# Mutating a nanobody against a PqqD family protein

The nanobody covers a largely helical surface of a PqqD family protein from Clostridium perfringens, along with a short stretch of strand and nearby loops. Aromatic, aliphatic and charged side chains share this surface.

Target sequence: MVVSKNIYYRFESEINNGTLYIFDIIKQKIIKSNYFSYLIISNIDKNKSYSEIIAIISEVFKDYSKNEIEGLLNQGIEYLKKYEVLE

Starting nanobody: EVQLVESGGGLVKPGGSLRLSCAASGFSIRLYLMAWFRQAPGKEREFVSAIDLLDITQYADSVKGRFTISRDNAKNSLYLQMNSLRAEDTAVYYCARANLAVTDVGVEDVDYWGQGTLVTVSS

This is the structural model for those sequences.
Amino acid sequence: MVVSKNIYYRFESEINNGTLYIFDIIKQKIIKSNYFSYLIISNIDKNKSYSEIIAIISEVFKDYSKNEIEGLLNQGIEYLKKYEVLE
Amino acid sequence: EVQLVESGGGLVKPGGSLRLSCAASGFSIRLYLMAWFRQAPGKEREFVSAIDLLDITQYADSVKGRFTISRDNAKNSLYLQMNSLRAEDTAVYYCARANLAVTDVGVEDVDYWGQGTLVTVSS
């Protein structure tokens, strides 16, 4: 699973407490998302494993169980795949 | 089965307050983006407010400073406190669910809607 080659993304920490801008350079479309999607995309782009990404997300969402964190990650991946951000 | 049931609508005079509730079942609201939309007669359904899994909130410009979105994860419920109500706030208000990754939520991002609760602001 990789970030699509057609995708450029930029995270702006100062907009709405963190806004992810995703540019599809082929479709010439901009998608806005959040800090959670940035955690997913950026760490996939750094070649982190699924378990490493779970650990990173767990540090952000300390009140969530491991099963809930896995559910959040899977939902975020499905969203990003739906928009062809992840392959 | 996913359900969203709104309550708390009614008739109120300008300047008054109402608190809307949305009871969710079939899923945990803490795992989703939750939002309020409204639809005035003859108009399109429009965004009112949203709250994400980090409790970060967003508001339409027309309601900022007057409306407050909140949630109670233990009761699996979403709320909208509406203060300083105006005639233009008259609408059917809808509870909405969207994927946790959505920001700037639009009608097209919503996967489940409630049935709505009517708010009428009139003298």

All structures and outcomes here are computed predictions, not laboratory measurements. Numbering runs sequentially along each chain and follows no antibody scheme. Each round mutates the incumbent, the best nanobody so far, and is compared with it.

## 1. Y32N and N99H

In the Y32N, N99H variant, predicted binding is about as strong as in the incumbent. In CDR1, N32 gives up the tyrosine's hydrogen bond and packing with target Q75, which appear dispensable. In CDR3, H99 rests against target Y79 as the asparagine does.

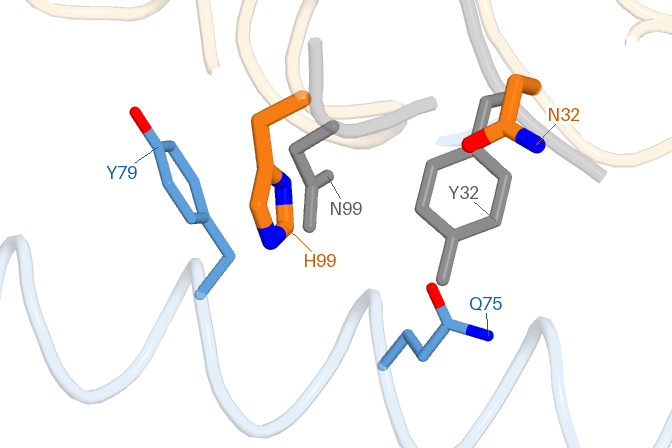
Y32N and N99H near target Q75 and Y79, with old side chains gray, new ones orange and target residues blue. The close-ups each come from a single predicted structure, whose polar contacts are dashed; the discussion ignores those that don't recur across predictions.

## 2. Y32H

The Y32H mutant is classed as neutral for predicted affinity. Histidine also loses touch with target Q75, again suggesting that the tyrosine contributes little.

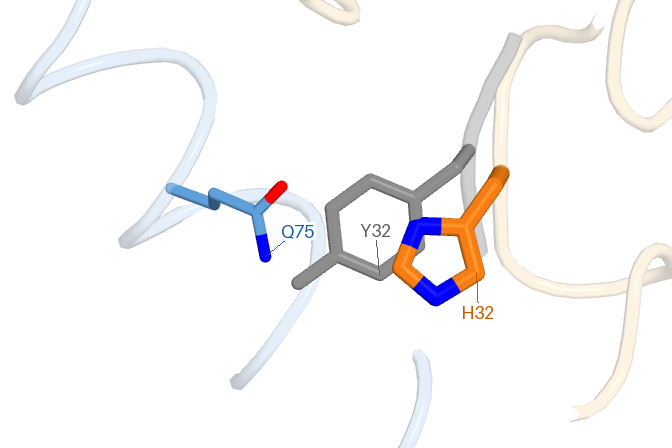
Y32H beside target Q75.

## 3. Q58S

With Q58S present, the binder's hold is expected to loosen. In CDR2, Q58 only grazes target N16, and serine makes no lasting contact. Binder D104 loses its salt bridge to target K32, but round 1 tolerates that loss, so the contacts leave this result unexplained.

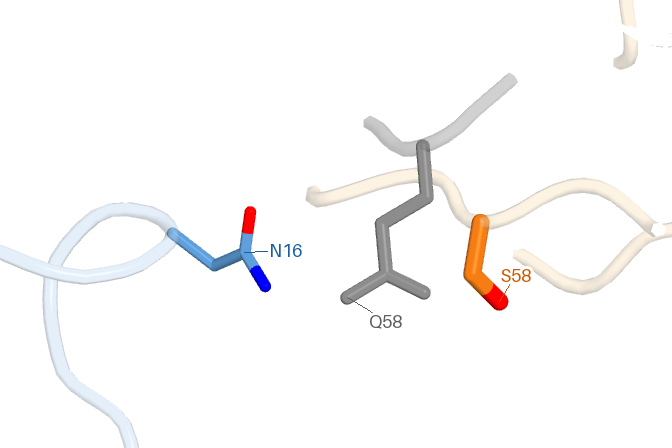
Q58S beside target N16.

## 4. R30F and I56H

R30F and I56H, placed in the incumbent, shift predicted binding very unfavorably. R30 in CDR1 originally hydrogen-bonds with target D63 and Y64 and lies against Y64 and E68, while I56 in CDR2 touches target N17. The variant cannot be placed reliably, and neither mutation can be blamed alone.

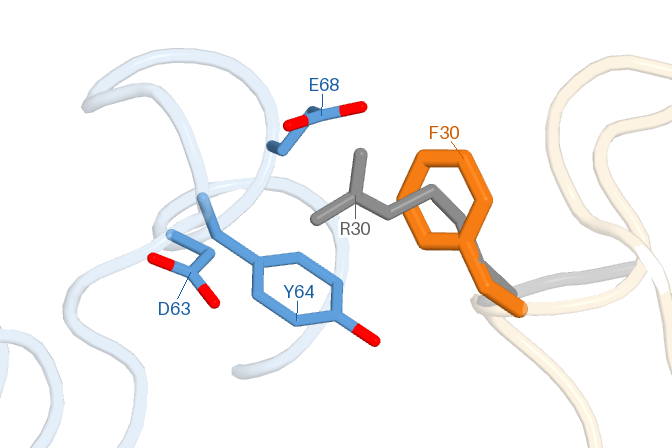
R30F laid onto the earlier design's pose, with target D63, Y64 and E68.

## 5. R30Y

After R30Y, the modelled binder holds on far more loosely than the incumbent does. No dependable pose emerges. A rigid ring may be a poor substitute for a flexible, positive side chain beside the target's acidic D63 and E68.

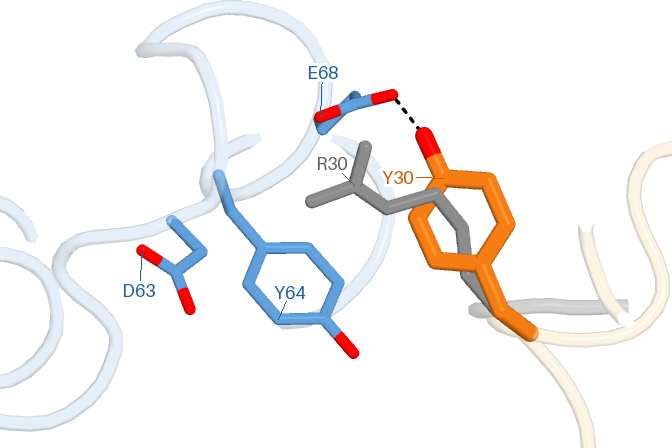
R30Y with target D63, Y64 and E68.

## 6. L53K

In the L53K variant, computed binding is far weaker than in the incumbent. L53 in CDR2 nestles against target F61 and L72, whereas the lysine variant has no clear binding position. Burying a charge among these hydrophobic residues is probably costly.

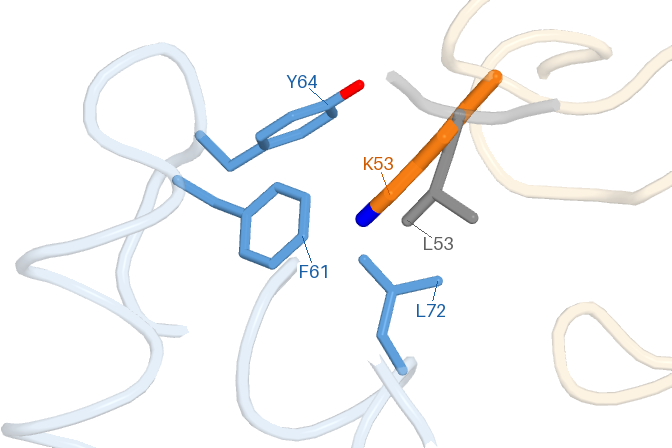
L53K with target F61, Y64 and L72.

## 7. T103H

The prediction classes T103H as affinity-neutral. This CDR3 histidine keeps threonine's contacts with target K32 and S33 and also reaches T19, while binder Y32 loses its hydrogen bond to target Q75. There seems to be room for a ring, but little reward.

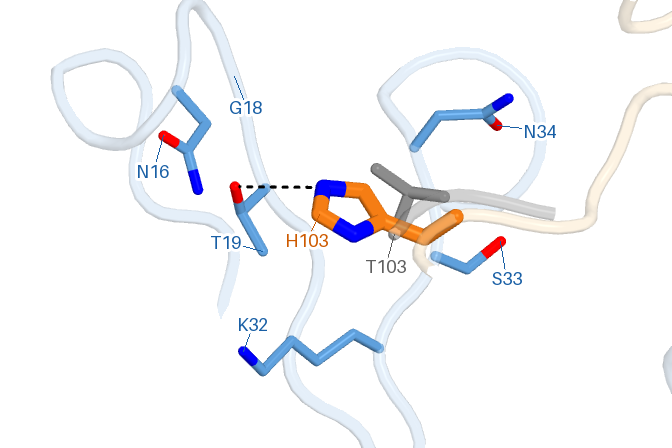
T103H among target residues including T19, K32 and S33.

## 8. N99S

Provided N99S is present, the predicted hold loosens. Asparagine leans on target Y79, but serine only brushes Y79 and Q75, so it may be too short. Elsewhere, binder D109 gains a hydrogen bond to target Y83, and binder Y32 loses its bond to target Q75.

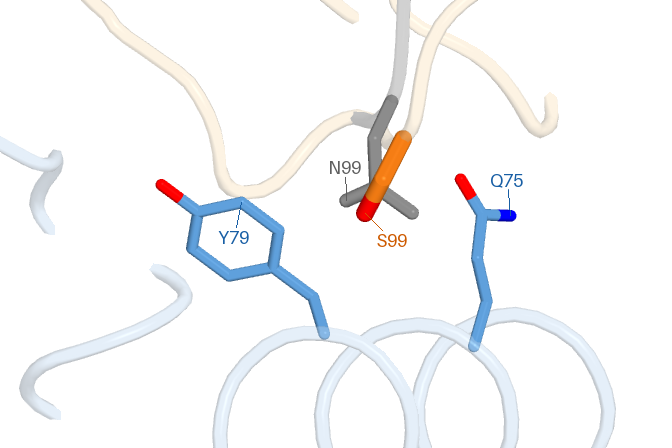
N99S near target Q75 and Y79.

## 9. I56L and L100Y

I56L and L100Y together leave predicted binding about where it was. L56 still touches target N17. In CDR3, Y100 keeps leucine's contacts with target N34, F36, L72 and Q75 and adds hydrogen bonds to the backbone of L72 and G76. Binder L53 loses contact with target F61, which may offset the additions.

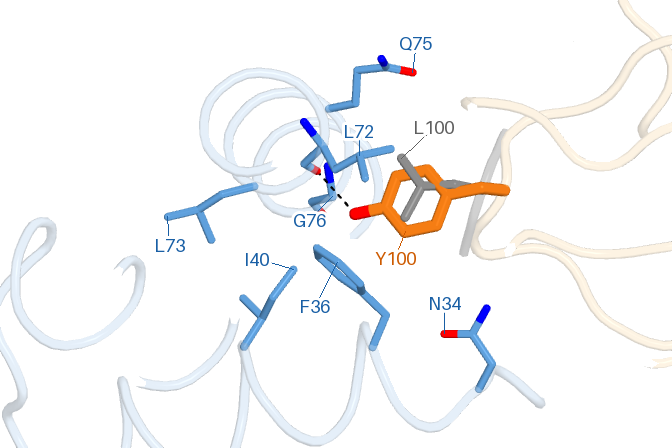
L100Y among target residues including F36, L72, Q75 and G76.

## 10. R30N

After R30N, the binder is predicted to hold on much more loosely than the incumbent, with no trustworthy pose. Asparagine is small, so bulk alone cannot explain the losses at this position. In this design, arginine's contacts around target D63, Y64 and E68 seem important.

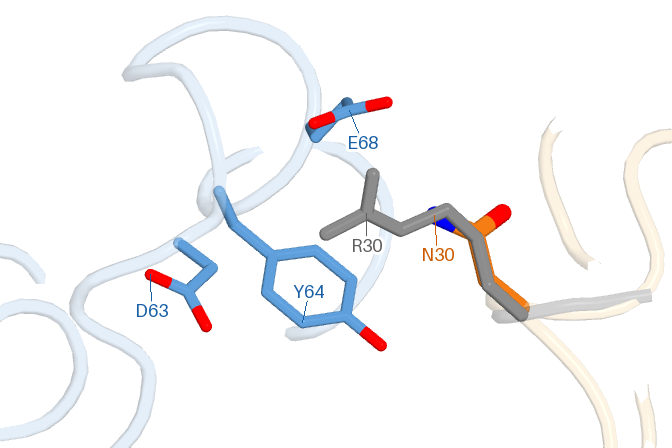
R30N with target D63, Y64 and E68.

## 11. N99D

In the N99D variant, modelled binding roughly matches the incumbent's. Aspartate, shaped like asparagine, stays against target Y79, although binder Y32 parts from target Q75. Reaching Y79 appears to matter more than charge here.

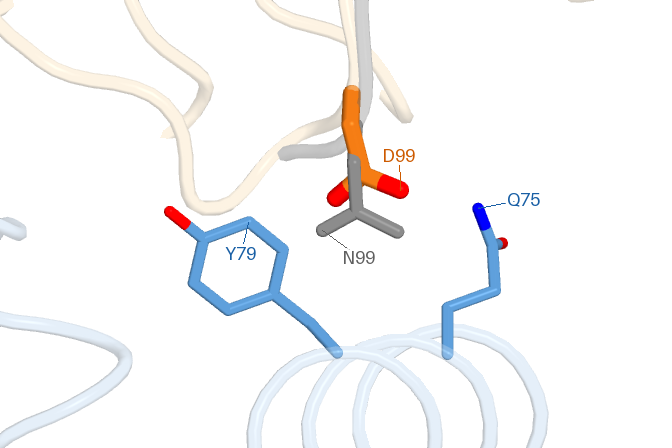
N99D near target Q75 and Y79.

## 12. D104R

The D104R mutant is predicted to be affinity-reducing. A salt bridge from CDR3 to target K32 gives way to like charges close together, which probably repel. Other contacts shift too, and new ones from binder L54 and Q58 do not rescue the variant.

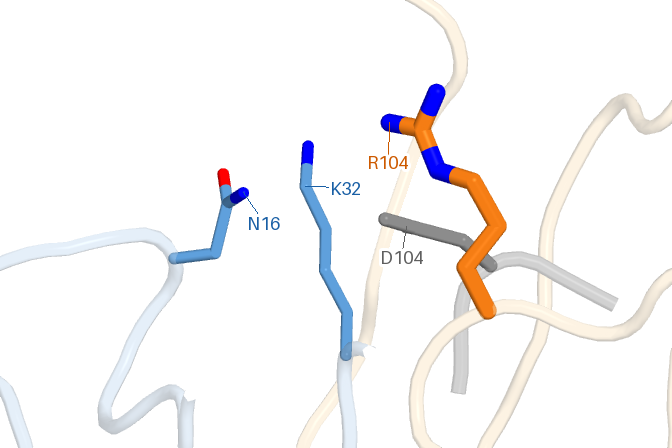
D104R with target N16 and K32.

## 13. L100N

With L100N present, the hold is expected to tighten, and this variant replaces the starting design as incumbent. Asparagine gives up leucine's contact with target L72 but keeps those with N34 and F36. It now hydrogen-bonds to target Q75 through both side chain and backbone, a plausible source of the gain, while binder Y32 stops doing so.

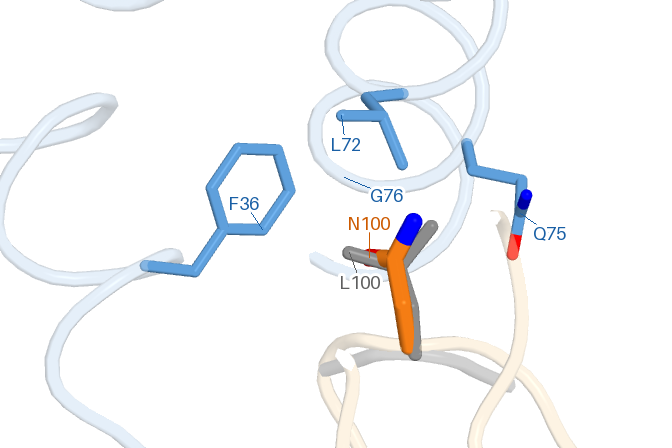
L100N with target F36, L72, Q75 and G76.

## 14. N100A

N100A, placed in the new incumbent, shifts predicted binding favorably and is carried forward. Alanine drops the side-chain contacts with target Q75, yet still touches F36 and keeps the backbone hydrogen bonds to N34 and Q75. Those backbone bonds may be what counts, with a small side chain letting the loop sit comfortably.

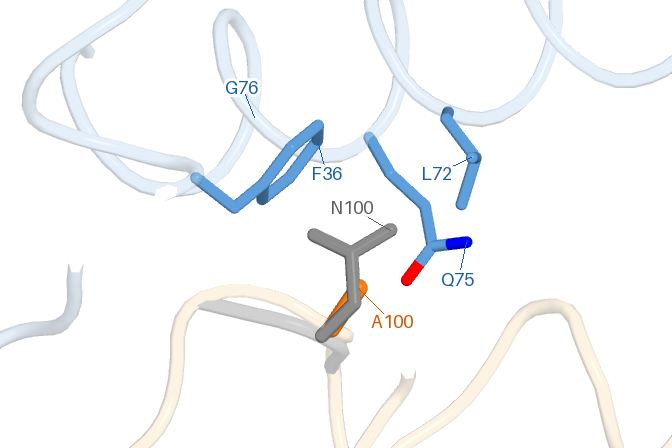
N100A with target F36, L72, Q75 and G76.

## 15. R30S and L31I

After R30S and L31I, the modelled binder holds on about as tightly as the incumbent. Serine stays against target Y64 and hydrogen-bonds to E68, where arginine by now forms a salt bridge, but the hydrogen bonds to D63 and Y64 go. Binder I31 keeps leucine's contacts and adds target G71. The tolerance at position 30 could reflect serine itself, its new neighbor or the improved CDR3.

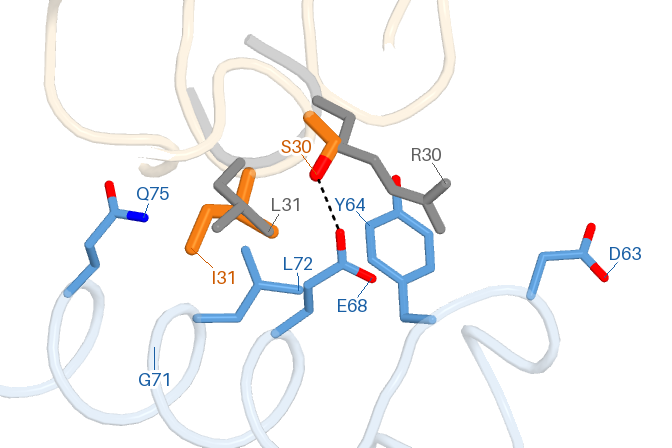
R30S and L31I among target residues including Y64, E68 and G71.

## 16. R30K and L31N

In the R30K, L31N variant, predicted binding is about as strong as in the incumbent. Lysine preserves most of arginine's contacts, including the salt bridge to target E68. Binder N31 loses leucine's packing against target Y64, E68 and L72 but keeps its backbone bond to Q75, suggesting that this packing is not essential here.

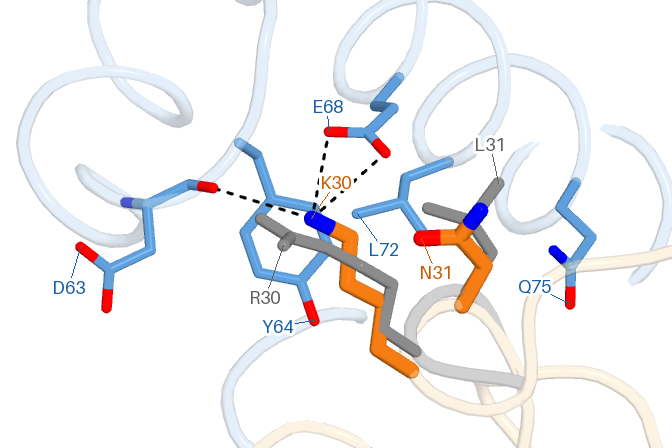
R30K and L31N with target D63, Y64, E68, L72 and Q75.

## 17. L54F and T103V

The L54F, T103V mutant is predicted to be affinity-enhancing and becomes the incumbent. In CDR2, L54 meets only target F61, whereas F54 spans the aromatic cluster of Y35, F36 and F61. Binder V103 adds target N34 to its contacts with K32 and S33, while binder R30 loses its backbone bond to target Y64. Broader packing probably explains the gain, but neither mutation is tested alone.

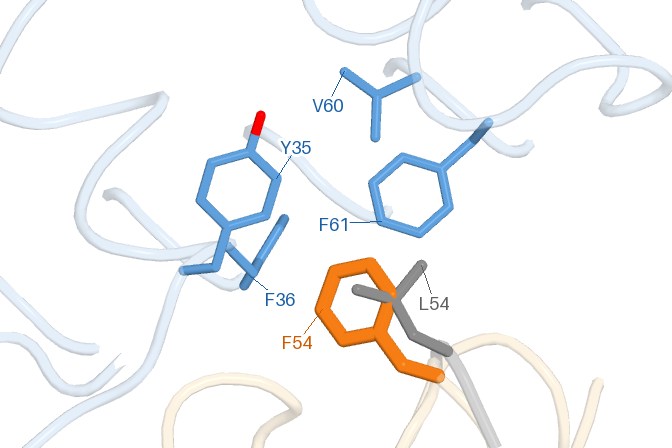
L54F with target Y35, F36, V60 and F61.

## 18. A100R

With A100R present, the predicted hold loosens greatly, and the incumbent stays. Alanine sits against target F36 with its backbone bonded to N34 and Q75, whereas the arginine variant cannot be positioned with confidence. Since tyrosine is tolerated in round 9, charge may be more to blame than size.

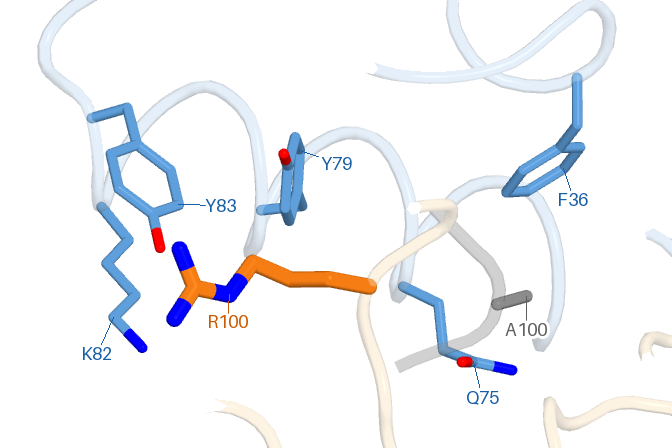
A100R laid onto the earlier design's pose, with target F36, Q75, Y79, K82 and Y83.

## The best design and what the target favors

The best design comes from round 17 and carries L54F, L100A and T103V. Its predicted binding is far better than the starting nanobody's, and its interface is modelled with confidence.

Final nanobody: EVQLVESGGGLVKPGGSLRLSCAASGFSIRLYLMAWFRQAPGKEREFVSAIDLFDITQYADSVKGRFTISRDNAKNSLYLQMNSLRAEDTAVYYCARANAAVVDVGVEDVDYWGQGTLVTVSS

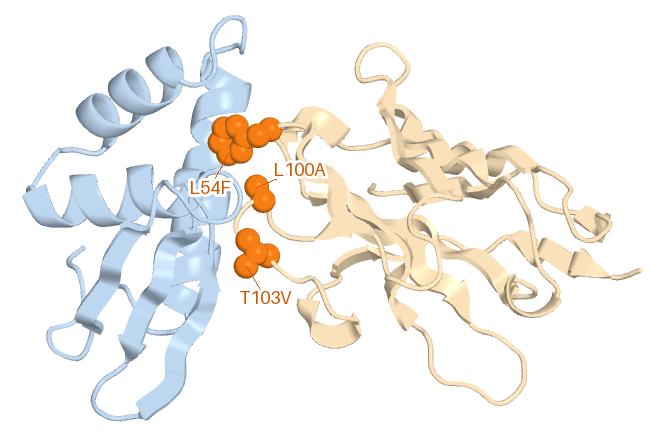
The final complex, with the target pale blue, the binder pale orange and side chains that differ from the start as orange spheres.

The predictions favor a CDR3 whose backbone at positions 100 and 101 hydrogen-bonds to target S33, N34 and Q75, with alanine the best residue tried at 100. Binder position 99 should reach target Y79, and aspartate at 104 suits target K32. In CDR2, they favor hydrophobic cover for the target's aromatic cluster: leucine at 53 and phenylalanine at 54, the latter tested only alongside valine at 103. At binder position 30, the tolerated side chains form a salt bridge or hydrogen bond with target E68, while positions 31 and 32 look more forgiving.

The changes to avoid, on these predictions, are a positive charge at binder positions 53, 100 or 104, serine at 58 or 99, and an aromatic residue or asparagine at 30.